# Tuning an antibody Fv against dynein light chain

A methionine on a helix of dynein light chain stands out in this binding site, with an isoleucine, a tyrosine and a leucine from an antibody Fv gathered around it. We follow mutations of that Fv candidate by candidate, comparing each with the running best. All structures are predicted, and every effect comes from comparing computed interfaces rather than from measurement.

Target: MADKQAETPAPREKLEAQIKSADMTEDMQQESIEVAQEAMSKFTIEKDIAQHIKRTFDERKGPTWHCIVGRNFGSFVTHETKHFIYFYLGHCAILLFKTQ

Starting Fv: VH: EVQLVESGGGLVQPGGSLRLSCAASGFTFDDYAVHWVRQAPGKGLEWVAGIIIQYDLKYYADSVKGRFTISADTSKNTAYLQMNSLRAEDTAVYYCARGSEENLFVAAYWGQGTLVTVSS VL: DIQMTQSPSSLSASVGDRVTITCRASQFIDNDELAWYQQKPGKAPKLLIYGASTLQSGVPSRFSGSGSGTDFTLTISSLQPEDFATYYCQQLKGGSATFGQGTKVEIK

This is the structural model for those sequences.
Amino acid sequence: MADKQAETPAPREKLEAQIKSADMTEDMQQESIEVAQEAMSKFTIEKDIAQHIKRTFDERKGPTWHCIVGRNFGSFVTHETKHFIYFYLGHCAILLFKTQ
Amino acid sequence: EVQLVESGGGLVQPGGSLRLSCAASGFTFDDYAVHWVRQAPGKGLEWVAGIIIQYDLKYYADSVKGRFTISADTSKNTAYLQMNSLRAEDTAVYYCARGSEENLFVAAYWGQGTLVTVSS
Amino acid sequence: DIQMTQSPSSLSASVGDRVTITCRASQFIDNDELAWYQQKPGKAPKLLIYGASTLQSGVPSRFSGSGSGTDFTLTISSLQPEDFATYYCQQLKGGSATFGQGTKVEIK
């Protein structure tokens, strides 16, 4: 599947990340994935993973962010333009979006 | 009585492949992370890879990305490290370690290690 | 990548001495991202301290950890014969892990 290279500018190519839907800049999509990978390395409880991601984005990007973490959920949300991502890390689904 | 038993080490030529196994017992395998940490002879510890078993979520050190693949088989309570394109600098004792309940990357329990030698 | 630099790389001490080992990270890390390990020759490492200052169950109280940000310290308040070993710090930031190069504590 993945093949790789002599030179890499950063270890950002994670084979387990799958973006399902995004209205978000490519840089912010990458940051969302990196923050989520960190959260999942620290926390086992999905609520705590979501809290870490939300708080990190509130701090870095300004309020108000919302995050949902789990395996099986439906969602329909209204979000600020260019501030929505839905992705998987392994079998874990992560929804992250901003509202006013 | 957490137990982790590594196997599959041995002598292999540069460019070759090996698969290491870490048989786990004494805990609910799916609830934890398992890590591989290596130590070259006379050298320090180097984290290689980790897997969060519940989500099949995998993490790699830059030195092994693209060459090594970590995996887990929950039906056998066993984690694996598939090592391809081996180099002399991969020569080390490879330890399997289990993450803690409080932080999945803290290596709370360790196996005894298996030696991998990459030499012509 | 975050590099972890331990000081000193080795030291000699007597039973009963107070021993201090430092670990410096190349970037700021949170306290829950720092752990300490002990390794004796021919043995697997053993976790001593996680969260920079919390003793792992079964670790004697003569071990303590302190520090924050980029500078962390492991202290053995009164060195015992079984404490002659190599000690490693480890950072855990960002879903990666990096060990320091180790500090060998030897009998004077």

The prefixes H: and L: mark the binder's heavy and light chains, and unprefixed residues belong to the target. Numbering is sequential along each chain.

At the start, CDR-H2 covers that methionine, M40, and reaches R71, L89, H91 and C92. CDR-H3 rests against S41 and T44, while the acidic L:D30, L:D32 and L:E33 of CDR-L1 form salt bridges with K42.

## 1. H:L104Q

If H:L104Q is made, the binder is predicted to bind worse. The leucine in CDR-H3 rests on T44, whereas the glutamine variant cannot be placed reliably on the target. Glutamine may give up that packing without putting its amide where it can compensate.

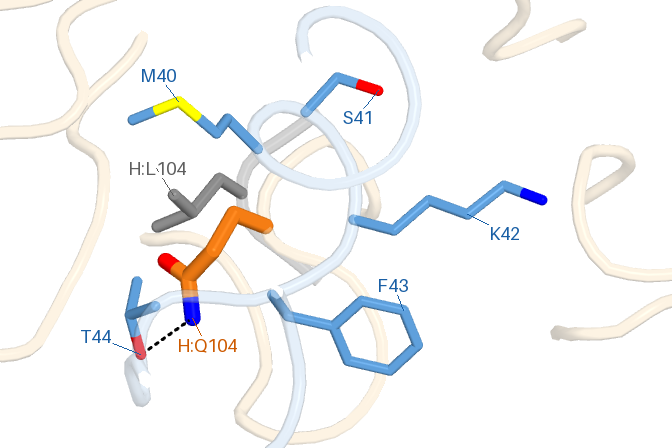
H:L104Q beside the target's M40 to T44, with the old side chain gray, the new one orange and target residues blue. Only one of the repeated predictions is pictured each time, with dashes for its possible hydrogen bonds; the discussion ignores those that don't recur across predictions.

## 2. H:D31Y + H:S100D + H:N103S

This candidate brings a large loss in predicted affinity. Beforehand, H:D31 and H:S100 have no lasting contact with the target, and H:N103 only grazes S41 and K42. Afterward the binding geometry is uncertain, and those sparse contacts do not explain why.

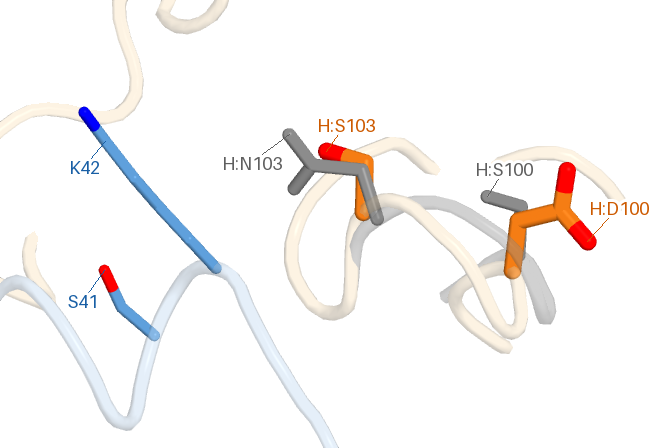
H:N103S and H:S100D near S41 and K42.

## 3. H:L57M

The binder takes on H:L57M, and its modelled grip loosens sharply. The leucine in CDR-H2 nestles against M40 and L89; with methionine, no dependable complex emerges. Both side chains are hydrophobic, so leucine's compact, branched shape probably matters.

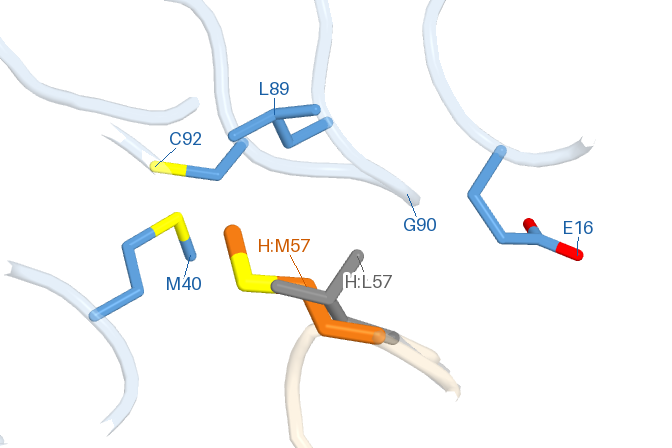
H:L57M overlaid on the earlier pose, with E16, M40, L89 and C92.

## 4. H:N103Q

With H:N103Q, the binder is expected to bind better. The asparagine brushes S41 and K42, and the longer glutamine makes no persistent contact here. However, the backbone of L:G95 in CDR-L3 gains a hydrogen bond to S41, so the benefit may be indirect, arising from how the loops settle. This candidate becomes the running best.

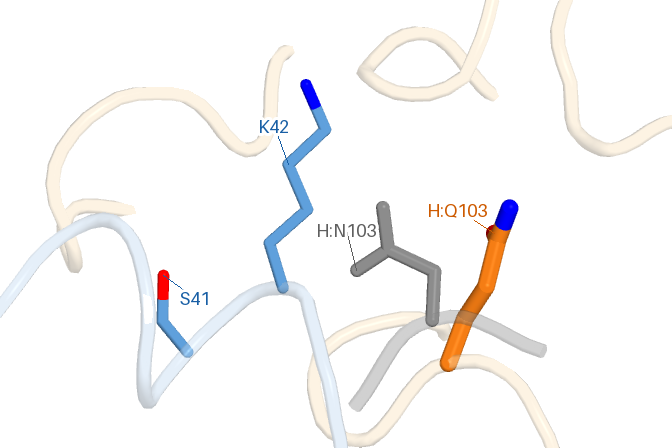
H:N103Q near S41 and K42.

## 5. H:Y55H

The H:Y55H variant shows a steep drop in predicted affinity. The tyrosine lies against M40, R71 and C92, hydrogen-bonds to E46 and pairs its backbone with that of H91. Histidine leaves the pose unresolved, perhaps because its smaller ring cannot both fill this space and reach E46.

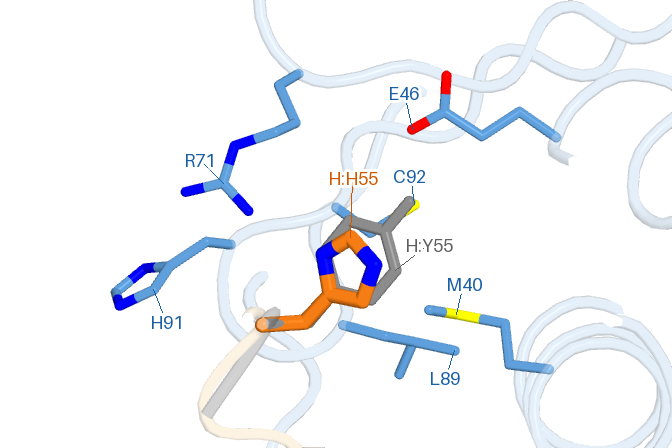
H:Y55H overlaid on the earlier pose, with M40, E46, R71, H91 and C92.

## 6. H:Y55R + H:E101M + H:E102D

These mutations together greatly weaken the computed grip. In the running best, H:Y55 is extensively engaged, while H:E101 and H:E102 merely skim T44 and K42, respectively. The variant has no trustworthy pose. Losing the tyrosine is a plausible cause, though the mutations cannot be separated.

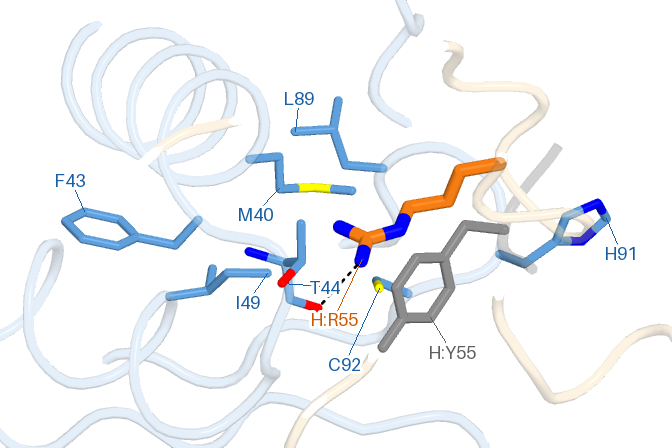
H:Y55R with M40, F43, T44, L89, H91 and C92.

## 7. L:D32T

If L:D32T is made, predicted binding worsens. The aspartate forms a salt bridge with K42, which the neutral threonine hardly reaches. The negative charge appears useful even with other acidic residues around the same lysine.

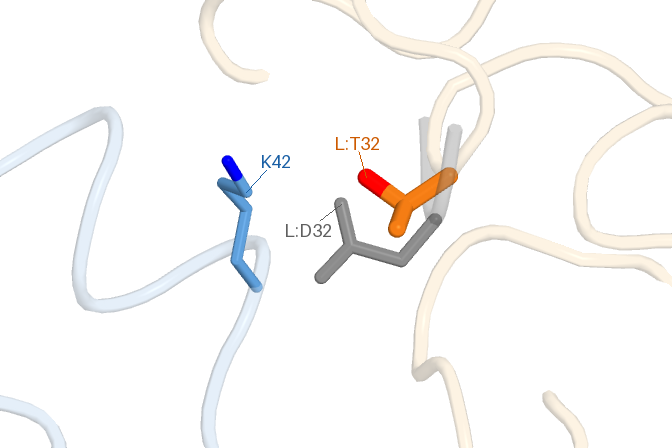
L:D32T beside K42.

## 8. H:Y55V

H:Y55V gives a large predicted loss of affinity, and the model no longer settles on a binding mode. Valine is hydrophobic but short, with neither a ring to spread across M40, R71 and C92 nor a hydroxyl for E46. Hydrophobic character alone seems insufficient here.

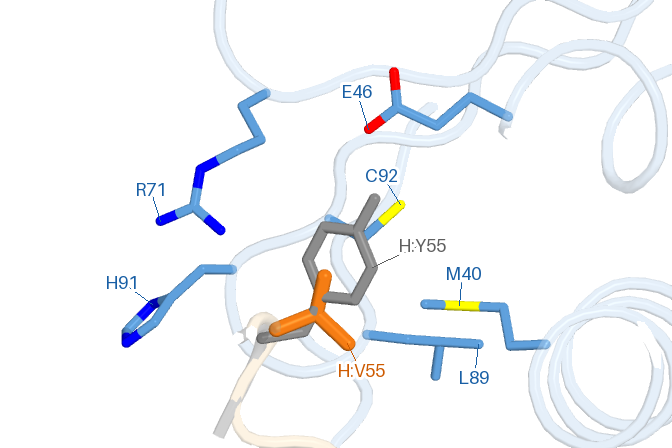
H:Y55V overlaid on the earlier pose, with M40, E46, R71, H91 and C92.

## 9. H:F105Y + L:K93R + L:G95S

With these changes, the binder's modelled hold becomes much weaker. Beforehand, H:F105 leans on S41, L:K93 forms a salt bridge with E38, and the L:G95 backbone hydrogen-bonds to S41. The variant's contacts are too uncertain to read. Each mutation looks conservative but adds bulk, so together they may crowd the target helix.

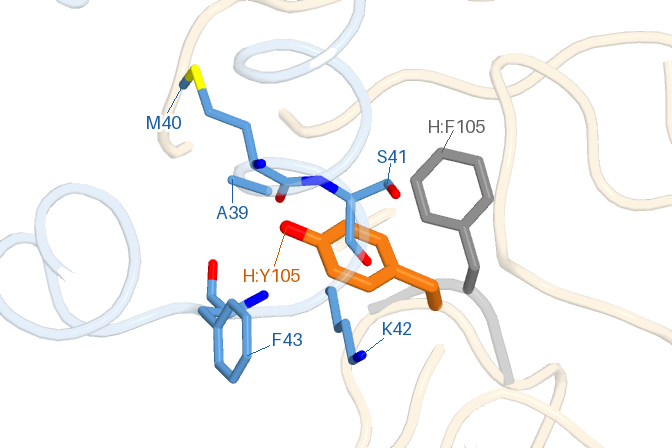
H:F105Y overlaid on the earlier pose, with A39 to F43.

## 10. H:V34A + H:L104N + L:A97I

If these mutations are combined, the binder is predicted to bind better. Where leucine only rests on T44, H:N104 keeps that contact and adds hydrogen bonds to T44 and to the backbones of M40 and F43. The backbones of H:S100 and H:E102 also bond to T44, and H:Y55 gains packing against H91. Meanwhile, H:K58 loses its packing with E16, and H:Y59 with Q37.

Asparagine is one carbon shorter than the glutamine of candidate 1, which may put its amide at a suitable distance from the target backbone. Neither H:A34 nor L:I97 steadily contacts the target, but either could help shape the loops, so the credit belongs to the set. All three mutations enter the running best.

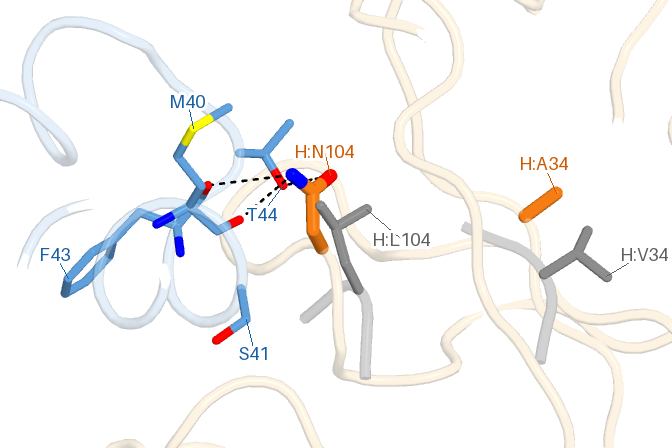
H:L104N and H:V34A with M40, S41, F43 and T44.

## 11. L:I29L

The L:I29L variant yields a gain in predicted affinity. Neither side chain has a stable contact with the target, so contacts do not explain the result. The mutation might adjust CDR-L1, which carries the acidic partners of K42. It joins the running best.

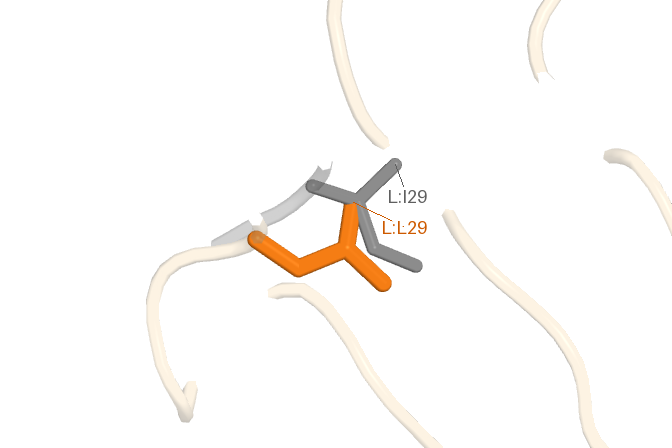
L:I29L, with no target residue close enough to draw.

## 12. H:I52T + H:Y55F + H:S100G

Altered in this way, the binder has a far looser predicted grip. H:F55 retains most of the tyrosine's packing and its backbone bond with H91, but loses the hydrogen bond to E46. H:T52 only grazes M40, which isoleucine packed against, while H:G100 preserves the backbone bond to T44.

Elsewhere, H:Q103 gives up the packing and hydrogen bond it has by now formed with K42, and H:N104 loses its bond to the M40 backbone. The missing hydroxyl and the thinner cover over M40 are both plausible causes, but neither is isolated.

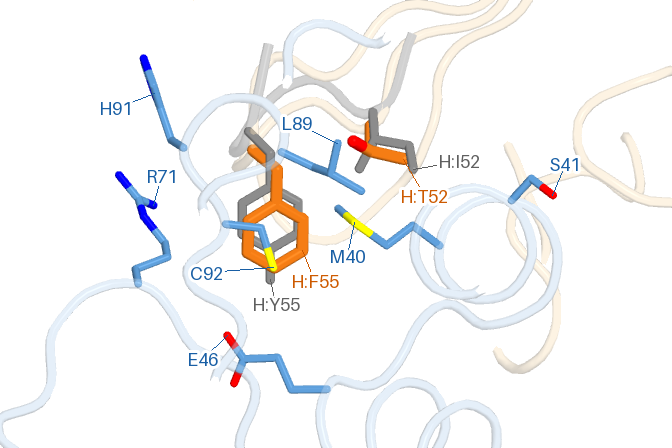
H:Y55F and H:I52T with M40, E46, R71, H91 and C92.

## 13. H:D31I

With H:D31I, the binder is expected to bind worse. The aspartate in CDR-H1 scarcely meets T44, whereas isoleucine packs against it. However, the backbone hydrogen bond between H:F105 and S41 disappears, suggesting that the added contact disturbs the seating of CDR-H3.

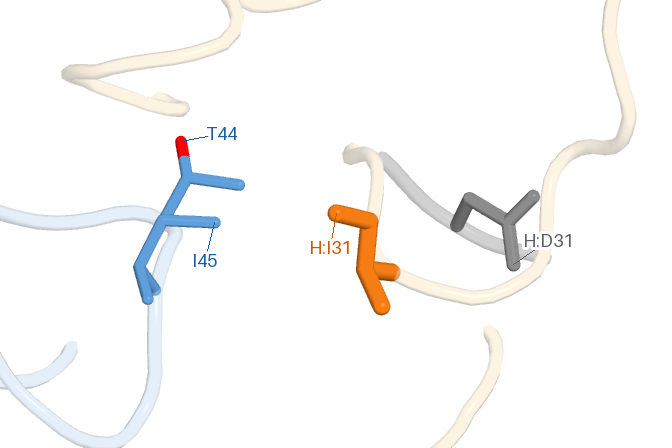
H:D31I beside T44 and I45.

## 14. H:L57W + L:D32K + L:K93R

This variant suffers a large loss in predicted affinity, and its pose shifts. H:W57 leaves L89 and spreads over E13, K14, L15, Q37, M40 and S41. L:K32 trades the K42 salt bridge for one with D48 and rests on F43, while L:R93 loses the lysine's faint contact with E38.

CDR-H3 picks up contacts with F43, T44 and I45, but CDR-H2 loses the H:I52 packing with M40, the H:Q54 bond to R71 and the H:Y55 bond to E46. Added bulk and reversed charge may together displace the binder, and the new contacts apparently do not repay the cost.

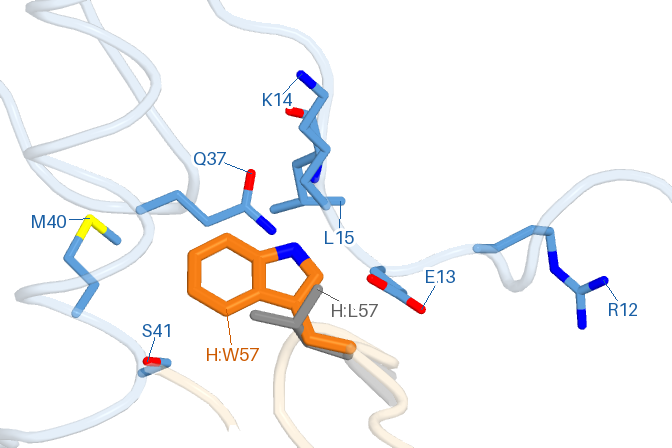
H:L57W with R12 to L15, Q37, M40 and S41, the old binder overlaid on the new pose.

## 15. H:L57H

The binder receives H:L57H, and its computed hold slackens greatly. Histidine still meets M40 and L89, adding contact with L15 and a hydrogen bond to the L89 backbone. Yet H:I52 comes off M40, H:Y59 loses its Q37 bond and S41 packing, and L:D30 ends up near the like-charged E38. As with methionine, the likely difficulty is fit: leucine seems to let its neighbors sit well.

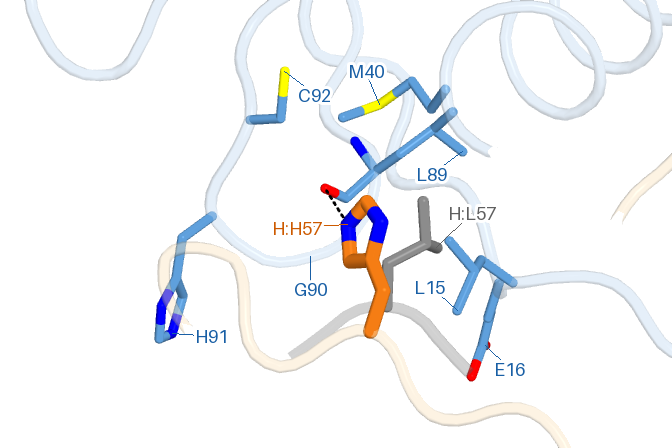
H:L57H with L15, M40 and L89 to C92.

## 16. H:Y55L

If H:Y55L is made, predicted binding is far worse. Leucine touches M40 and G90 but lacks the tyrosine's contacts with E46, R71, H91 and C92. H:Q54 also releases R71, H:L57 leaves L89, and H:Q103 no longer packs against K42. The tyrosine thus appears to position the surrounding interface as well.

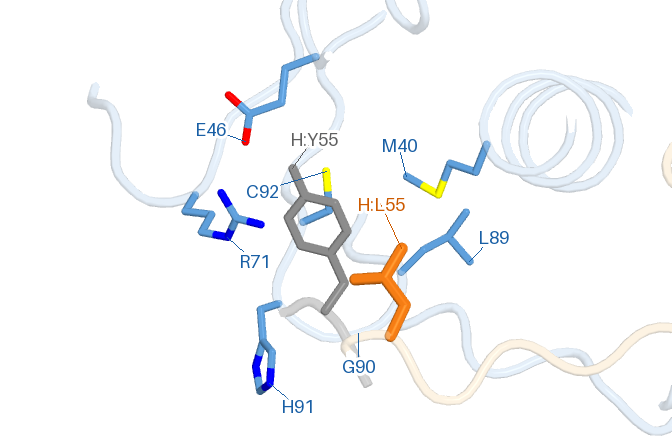
H:Y55L with M40, E46, R71 and L89 to C92.

## 17. H:Y59I

H:Y59I leads to a large fall in predicted affinity. This tyrosine lies along Q37 and S41 and hydrogen-bonds to the Q37 backbone. Isoleucine only brushes S41, and the backbone bond between H:F105 and S41 is lost too. The helix seems to call for a long ring with a polar tip.

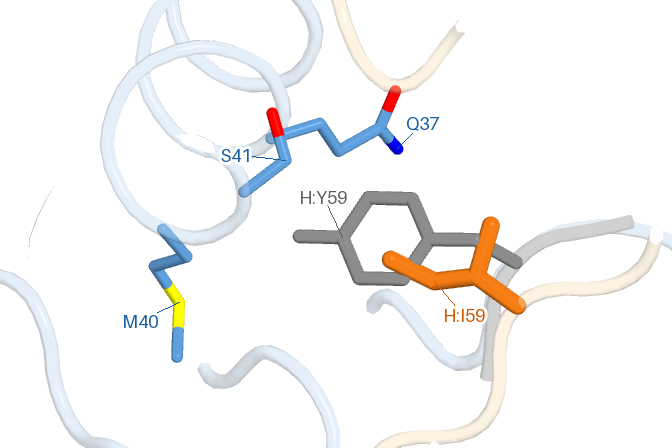
H:Y59I beside Q37, M40 and S41.

## 18. H:Q103E

The binder is altered by H:Q103E, which loosens its modelled grip. Glutamate keeps the backbone bond to T44 but loses glutamine's packing with K42 and its hydrogen bond to the K42 backbone. The shapes are similar, so the likely difference is that an amide can donate a hydrogen bond to a backbone carbonyl and a carboxylate cannot.

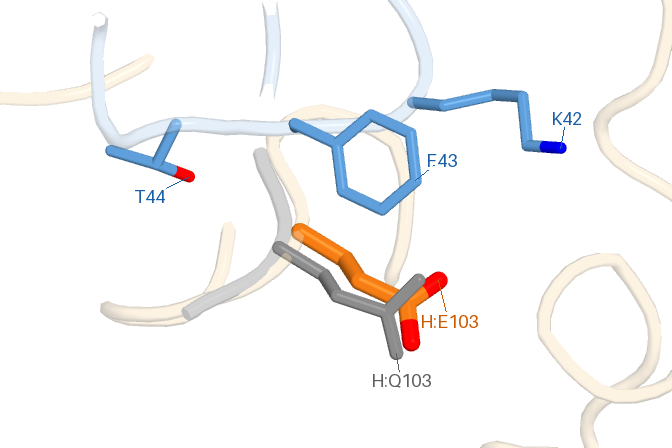
H:Q103E beside K42, F43 and T44.

## The final design and what the target wants

The overall best is candidate 11, which carries H:V34A + H:N103Q + H:L104N + L:I29L + L:A97I. It is predicted to bind far better than the starting Fv, and its interface is modelled with confidence.

Final Fv: VH: EVQLVESGGGLVQPGGSLRLSCAASGFTFDDYAAHWVRQAPGKGLEWVAGIIIQYDLKYYADSVKGRFTISADTSKNTAYLQMNSLRAEDTAVYYCARGSEEQNFVAAYWGQGTLVTVSS VL: DIQMTQSPSSLSASVGDRVTITCRASQFLDNDELAWYQQKPGKAPKLLIYGASTLQSGVPSRFSGSGSGTDFTLTISSLQPEDFATYYCQQLKGGSITFGQGTKVEIK

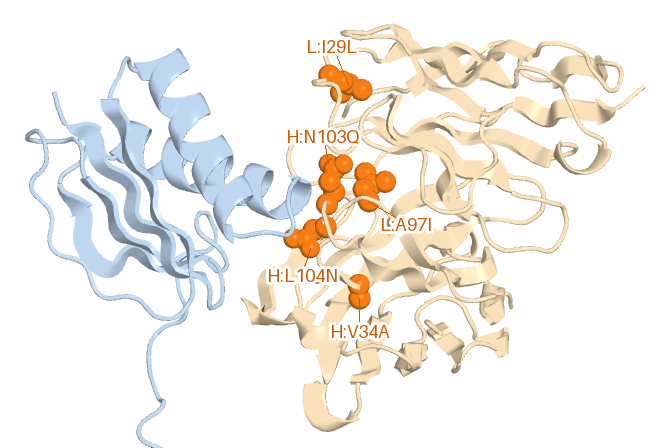
The final complex, with the target pale blue, the binder pale orange and side chains that differ from the start as orange spheres.

Around M40, the predictions favor a closely fitted CDR-H2: hydrophobic H:I52, compact and branched H:L57, and the tyrosines H:Y55 and H:Y59, which combine packing with hydrogen bonds to E46 and the Q37 backbone, respectively. Every candidate that changes one of these residues fares far worse.

From M40 to T44, they favor CDR-H3 amides of suitable length to bond with the target backbone: glutamine at H:103 and, in the combination tested, asparagine at H:104. H:F105 and L:G95 hold S41, and K42 is best met by an acidic CDR-L1 that includes L:D32. Residues without direct contact, such as L:L29, can help too.

The predictions argue against shrinking the tyrosines, reshaping H:L57, removing the negative charge at L:32 or introducing one at H:103. They also disfavor new contacts that come at the expense of the packing around M40 or the backbone bond to S41.